A nanobody against Phenylobacterium glutaredoxin

The target is a glutaredoxin from Phenylobacterium sp., a member of a family of small redox proteins. The site of interest is a short stretch of helix, the loop that follows it, and parts of two neighboring loops. The binder is a nanobody of 114 residues, which reaches the site with its three binding loops, CDR1, CDR2 and CDR3.

Target sequence: MLVDFILLCEGMLDKMGEKMKVEIYSIPNCAACKKAKALAENKGHNVDYKVLGVDFTHLEMAKKFPKAVSVPQIVVDGEHIGGYVELEKLLK

Starting nanobody: QVQLVESGGGLVQVGGSLRLSCVVSGSISSIIAMGWYRQAPGKRREMVADILFSFYPEYAGSVKGRFTISRDNAKKTSYLQMNNVKPEDTGVYYCRLYLERDYWGQGTQVTVSS

Predicted structure:
Amino acid sequence: MLVDFILLCEGMLDKMGEKMKVEIYSIPNCAACKKAKALAENKGHNVDYKVLGVDFTHLEMAKKFPKAVSVPQIVVDGEHIGGYVELEKLLK
Amino acid sequence: QVQLVESGGGLVQVGGSLRLSCVVSGSISSIIAMGWYRQAPGKRREMVADILFSFYPEYAGSVKGRFTISRDNAKKTSYLQMNNVKPEDTGVYYCRLYLERDYWGQGTQVTVSS
Repeated sequence: MLVDFILLCEGMLDKMGEKMKVEIYSIPNCAACKKAKALAENKGHNVDYKVLGVDFTHLEMAKKFPKAVSVPQIVVDGEHIGGYVELEKLLK
Repeated sequence: QVQLVESGGGLVQVGGSLRLSCVVSGSISSIIAMGWYRQAPGKRREMVADILFSFYPEYAGSVKGRFTISRDNAKKTSYLQMNNVKPEDTGVYYCRLYLERDYWGQGTQVTVSS
């Protein structure tokens, strides 16, 4: 009974802090991009941190985010949400 | 409609310089990236340079250190500065606008003579 309650609480904690996949499209030496990474990691999410020229090209960036004017560009569970501000609002 | 017009091509001697321009006209509010491609006779069109926003240029290995891409967002214009040109730089140079669909200019001929 006590052991069952502990196991149930561990399962409930996992579900209450639902783990999301956070893809961050960044550039080298981007402070806002690193803040976005830290925010998502501190909240326990899976971060896929992508760097221009290492993980993707200019063409790939342009095709995926044709209206972007800056970095980071952030995708959460497959949905493009915007940049750092949008991520911060989502994870509050 | 969006149109891309290249200019500045022509004949240049080996070791010389040219500056190509590409002006974007039409109803478009923002341009995330622009590129320059070239096609030599009997070869496929290849990327020469592109630039993301106004800050992050990328170059083909064969032109790195000799060519410089830039843009003026206010004029909706991309530039390709070609320095120390070589015979293998001969070809038709095309401007490419990176959007949801691709837009290409009609091309400008660059001929490097020895």

Residues are numbered sequentially along each chain, without an antibody numbering scheme. On the target, the helix presents His58, Leu59, Met61, Ala62 and Lys63, the following loop contributes Phe65 through Val71, and the neighboring loops add Ile27, Pro28 and Leu52. All the structures and outcomes here are computed predictions, and none comes from an experiment. Each new design is made from the best design so far and compared with it.

Q: What happens with tyrosine in place of Ile32 in CDR1 and glycine in place of Pro57 in CDR2?

A: Predicted binding is much weaker. Ile32 rests against the target's Met61, Ala62, Pro66 and Ala68, a nonpolar patch where helix turns into loop, while Pro57 only grazes the target's His58. The variant has no reliable bound structure. Tyrosine may be too bulky, and glycine may loosen CDR2, but this design cannot separate the two effects.

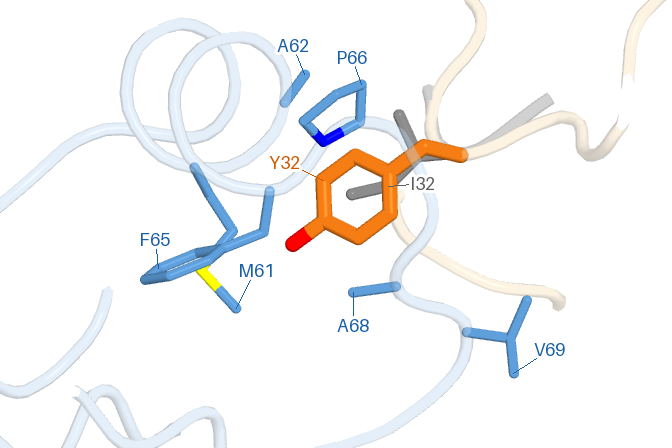
Tyrosine (orange) in place of Ile32 (gray), with target residues including Met61, Ala62, Pro66 and Ala68 in blue. Here and below, any dashes link polar atoms that lie close in one sampled model; a bond that most other predictions lack is treated as absent in the text.

Q: What about threonine in place of the nanobody's Leu52 in CDR2, with glutamate in place of Asp102 in CDR3?

A: The modelled interface deteriorates sharply. The nanobody's Leu52 lies against the target's own Leu52, His58 and Met61, and Asp102 forms a salt bridge with the target's Lys63. The new contacts are uncertain. Threonine offers less nonpolar surface, and glutamate holds the same charge one carbon farther out, so either could be responsible.

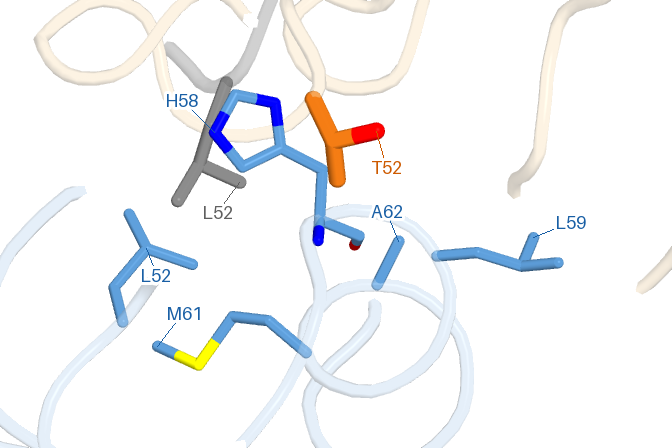
Threonine in place of the nanobody's Leu52, overlaid on the earlier pose near the target's Leu52, His58 and Met61.

Q: How does tryptophan in place of Asp102 fare?

A: It is expected to hurt badly. A large, neutral ring cannot form aspartate's salt bridge with the target's Lys63, and the nanobody is no longer placed with confidence. Losing the charge pair is a plausible cause, as is the added bulk.

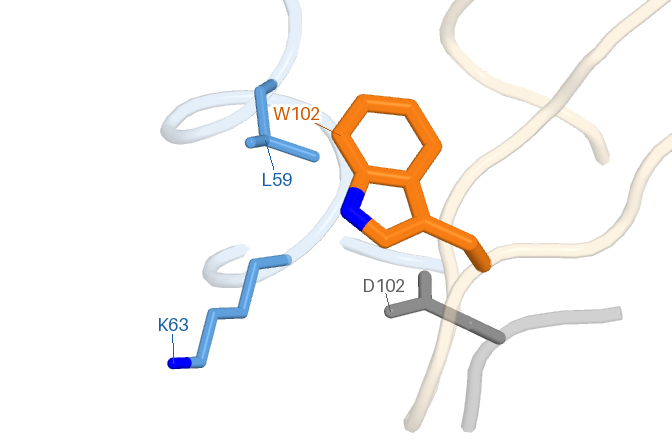
Tryptophan in place of Asp102, beside the target's Leu59 and Lys63.

Q: And tyrosine in place of Asp102?

A: Predicted binding is again far weaker, with no dependable pose. Tyrosine's hydroxyl can form hydrogen bonds, but it brings no negative charge to the target's Lys63. Both aromatic replacements suggest that a small acid suits this position in the starting design.

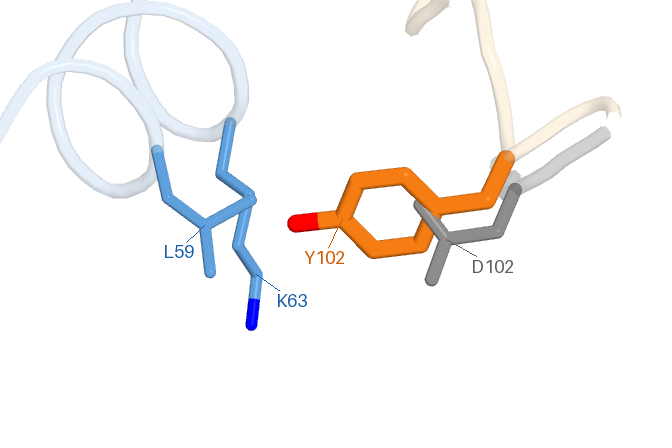
Tyrosine in place of Asp102, with the target's Leu59 and Lys63.

Q: What comes of isoleucine in place of the nanobody's Leu52, plus phenylalanine in place of Tyr98 in CDR3?

A: The modelled interface deteriorates. Tyr98 lies along the target's helix at His58, Leu59 and Ala62, and the nanobody's Leu52 meets the same histidine. Isoleucine merely moves a branch toward the backbone, and phenylalanine merely drops a hydroxyl, yet the bound arrangement becomes uncertain. At least one of those details seems to matter.

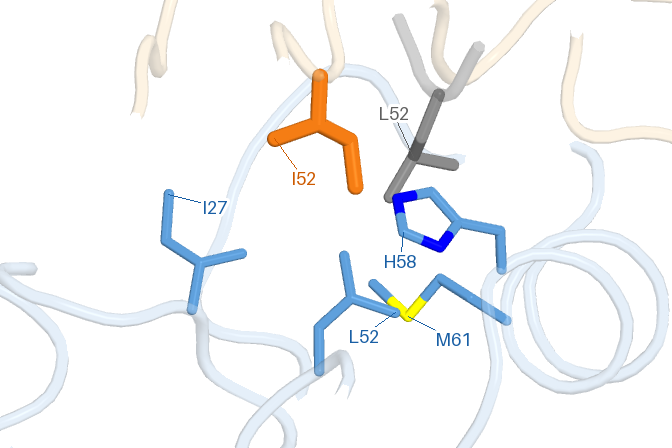
Isoleucine in place of the nanobody's Leu52, near the target's Ile27, Leu52, His58 and Met61.

Q: What does arginine in place of Leu99, in CDR3, do?

A: Predicted binding is stronger. Leu99 makes a backbone hydrogen bond with the target's Lys63, whereas Arg99 hydrogen bonds to the backbone of the target's Pro66. Arginine is long and tipped with hydrogen bond donors, which suit an exposed carbonyl oxygen, and that may explain the gain. This becomes the best design so far, and Arg99 is carried forward.

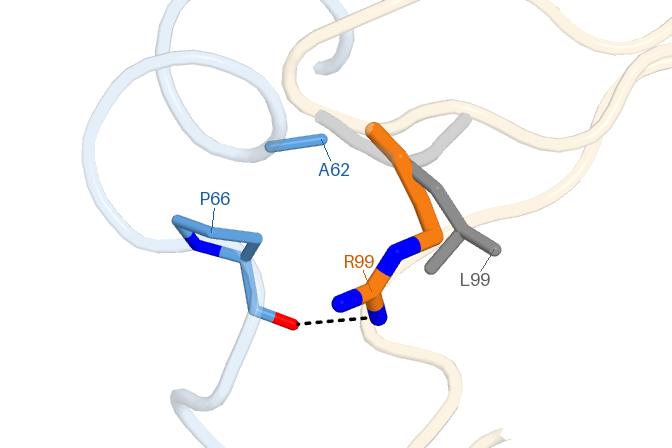
Arginine in place of Leu99, with the target's Ala62 and Pro66.

Q: Next door, what is the effect of glycine in place of Glu100?

A: The replacement is expected to hurt a great deal. Glu100 leans on the target's Pro66, while the glycine variant finds no convincing position on the target. Glycine has no side chain to offer the proline ring and makes the backbone more flexible, so it may cost CDR3 both a contact and its shape.

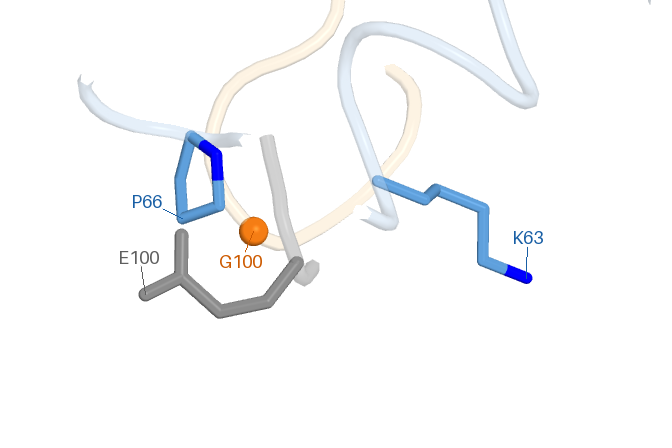
Glycine in place of Glu100, near the target's Lys63 and Pro66.

Q: How does phenylalanine in place of Ile51, in CDR2, turn out?

A: The modelled interface deteriorates severely. Ile51 only brushes the target's His58, and the variant's contacts cannot be read with confidence, so contacts do not explain the result. Perhaps the larger ring disturbs the nanobody's own packing beneath CDR2.

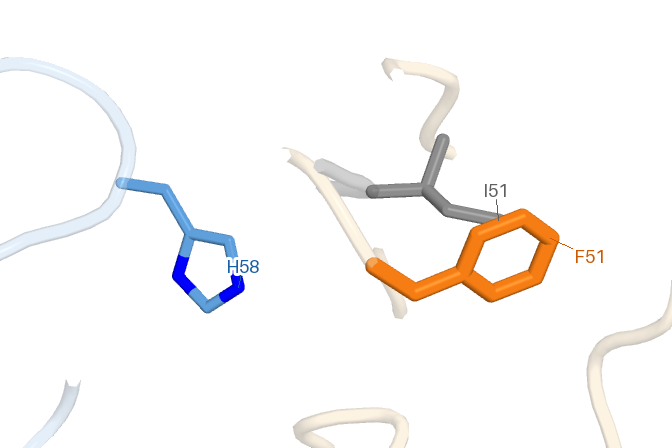
Phenylalanine in place of Ile51, with the target's His58.

Q: What about leucine in place of Ala33 in CDR1, together with arginine in place of Phe53 in CDR2?

A: Predicted binding is weaker. Phe53 covers the target's loop at Ala68, Val69, Ser70 and Val71, while Ala33 hardly reaches the target's Ala62. No trustworthy pose emerges for the variant. Arginine may be a poor substitute for a flat, nonpolar ring, or leucine may crowd the helix, and neither is tested alone.

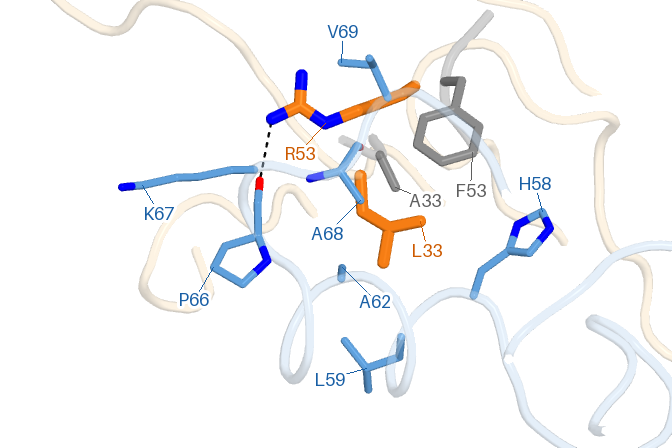
Arginine in place of Phe53 and leucine in place of Ala33, with target residues including His58, Ala62, Ala68 and Val69.

Q: What happens with serine in place of Ile32?

A: This is expected to hurt. Isoleucine supplies a branched hydrocarbon to the target's Met61, Ala62, Pro66 and Ala68. Serine is small and polar, so it probably leaves that patch poorly covered, although the predicted complex is too uncertain to show it.

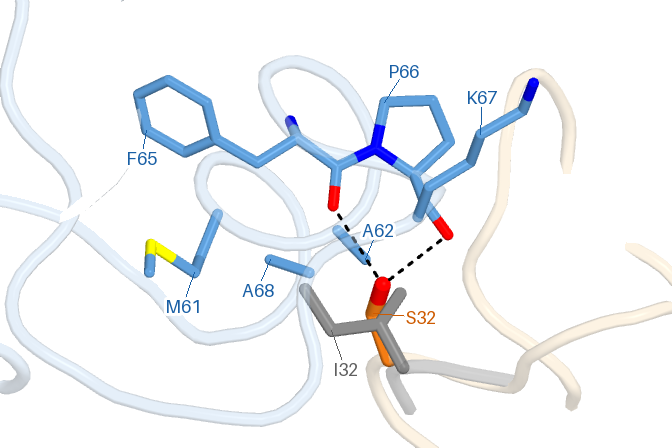
Serine in place of Ile32, facing the target's Met61, Ala62, Pro66 and Ala68.

Q: How does asparagine in place of Tyr56, in CDR2, fare?

A: Predicted binding is much weaker. Tyr56 sits against the target's Ile27 and Leu52 and makes a backbone hydrogen bond with its His58. With asparagine, no clear docking remains. A short amide presumably cannot cover those two hydrophobic side chains as an aromatic ring does.

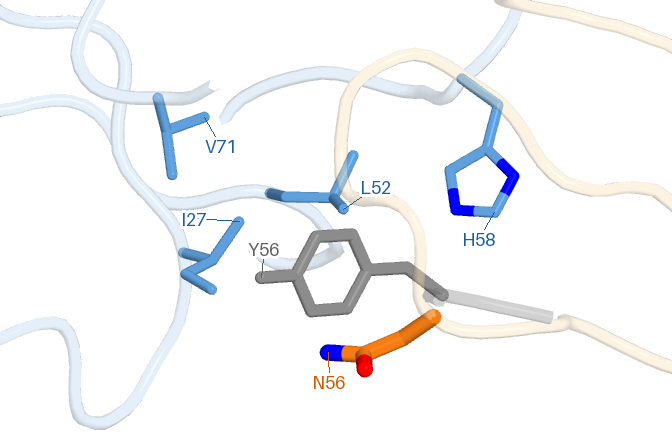
Asparagine in place of Tyr56, overlaid on the earlier pose near the target's Ile27, Leu52 and His58.

Q: What does tyrosine in place of Ile32 do as a single replacement?

A: The modelled interface deteriorates sharply. Isoleucine's fit against the target's Met61, Ala62, Pro66 and Ala68 gives way to an unreliable pose. Pro57 is intact here, so tyrosine alone is enough to do the damage in this background. Taken with serine, it suggests that the patch is selective about size and shape.

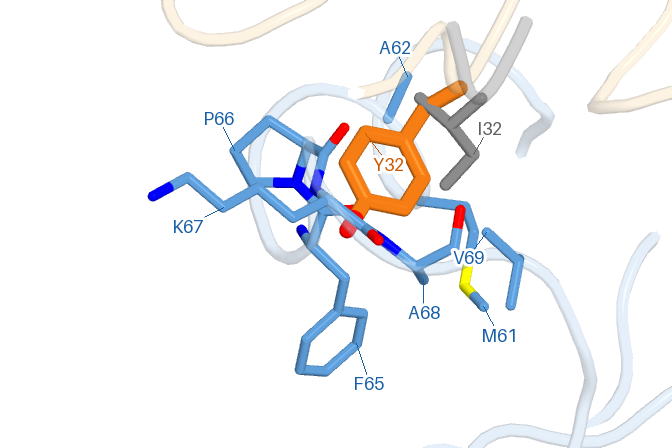
Tyrosine in place of Ile32, superimposed on the earlier pose by the target's Met61, Ala62, Pro66 and Ala68.

Q: And arginine in place of Ile32?

A: Far weaker binding is predicted, and the new side chain's contacts are unresolved. Taking isoleucine's spot would mean pressing a charge against the target's nonpolar patch. That would probably strip water from the charge without supplying an acidic partner in return.

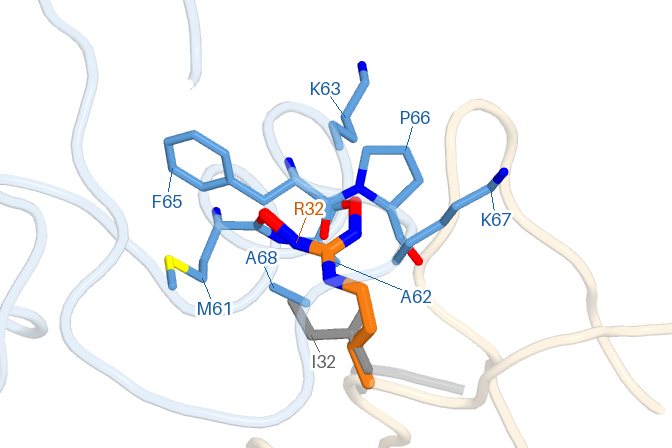
Arginine in place of Ile32, with target residues including Met61, Ala62, Lys63 and Pro66.

Q: What comes of tryptophan in place of Tyr56, with phenylalanine in place of Arg96 in CDR3?

A: The pair is expected to hurt greatly. Arg96 touches the target's Leu59 but also lies near the like charge of its Lys63. Phenylalanine would remove that repulsion, yet the variant has no credible pose. Tryptophan may be too large for tyrosine's place on the target's Ile27 and Leu52, or Arg96 may be useful despite its charge.

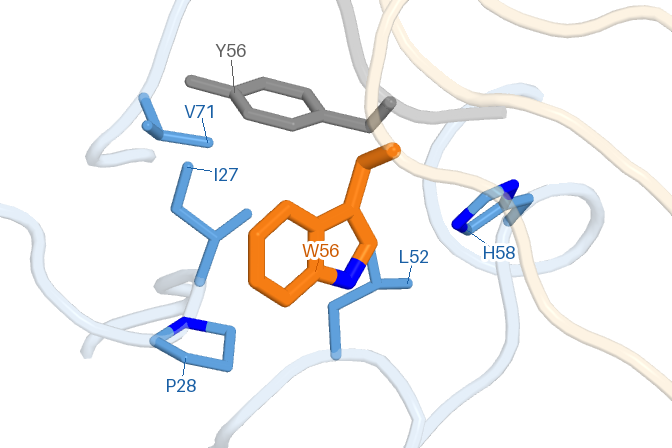
Tryptophan in place of Tyr56, near the target's Ile27, Pro28, Leu52 and His58.

Q: What about glutamine in place of Pro57, with tyrosine in place of Arg99?

A: The modelled interface improves greatly, and both replacements join the best design so far. Their own contacts do not explain why. Gln57 makes no consistent contact with the target, where proline grazes His58. Tyr99 gives up arginine's hydrogen bond to the target's Pro66 and only skims its Leu59, Ala62 and Lys63.

Other contacts shift, however. The nanobody's Ser30 gains a hydrogen bond to the backbone of the target's Pro66, Ala33 settles against the target's His58, and Tyr56 reaches the target's Pro28. Meanwhile the nanobody's Asp50 loses its hydrogen bond to His58, and the nanobody's Leu52 parts from His58 and Met61. This suggests that the nanobody seats itself a little differently, though neither replacement can take the credit alone.

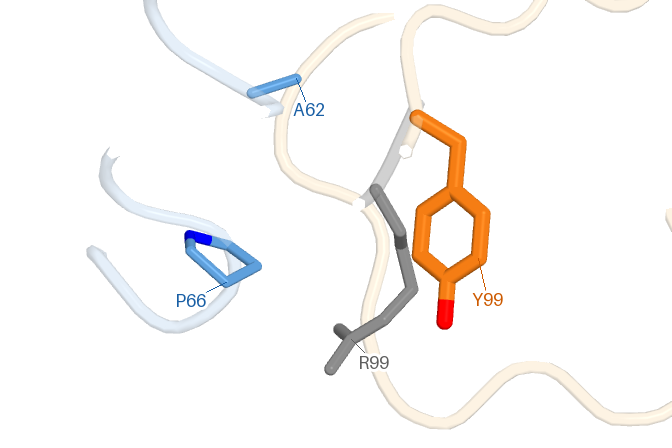
Tyrosine in place of Arg99, with the target's Ala62 and Pro66.

Q: In this background, how does lysine in place of Ile32 fare?

A: Predicted binding is much weaker. Ile32 still nestles against the target's Met61, Ala62 and Pro66, and the lysine variant cannot be placed reliably. As with arginine, a long, charged side chain seems ill suited to this nonpolar surface.

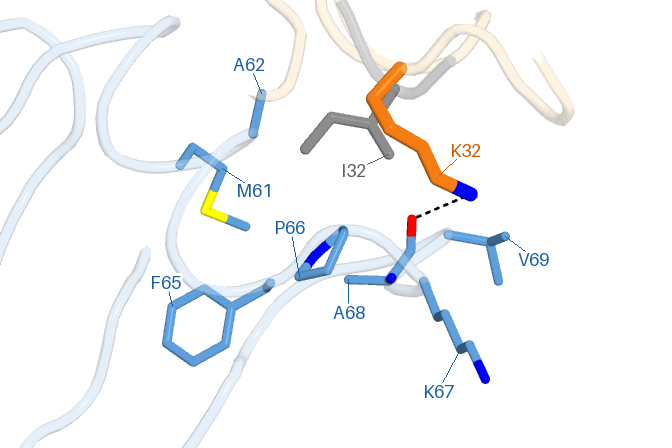
Lysine in place of Ile32, near the target's Met61, Ala62 and Pro66.

The best design overall has glutamine in place of Pro57 and tyrosine in place of the original Leu99. Its interface is modelled with confidence, and its predicted binding is far stronger than the starting nanobody's.

Final nanobody: QVQLVESGGGLVQVGGSLRLSCVVSGSISSIIAMGWYRQAPGKRREMVADILFSFYQEYAGSVKGRFTISRDNAKKTSYLQMNNVKPEDTGVYYCRLYYERDYWGQGTQVTVSS

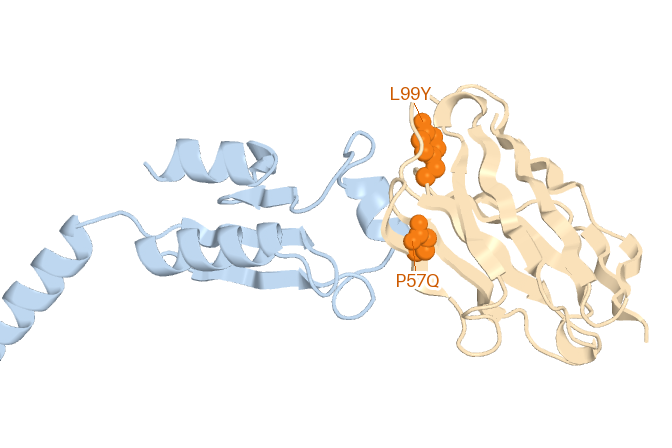
The whole final complex, with the target in pale blue, the nanobody in pale orange and the side chains that differ from the start as orange spheres.

The predictions favor a binder that covers this site mainly with nonpolar and aromatic side chains. The clearest preference is for a compact hydrophobic residue at position 32, facing the target's Met61, Ala62 and Pro66, where isoleucine outperforms serine, tyrosine, arginine and lysine. Tyrosine is favored at position 56, over the target's Ile27, Pro28 and Leu52. Phe53 covers the target's Met61 and Ala68 through Ser70, Tyr98 lies on its His58 and Leu59, and the two Leu52 residues meet, although these three nanobody positions are only tested in paired replacements. Ala33 and Asp50 against the target's His58, Phe55 against its Ser70, and Ser30 bonded to its Pro66 backbone complete the interface.

The predictions disfavor aromatic rings in place of Asp102, glycine in place of Glu100 and phenylalanine in place of Ile51, even though none of these positions is among the final design's main contacts. They favor keeping the hydrophobic center intact and varying lightly engaged positions such as 57 and 99, where glutamine and tyrosine together give the best modelled fit.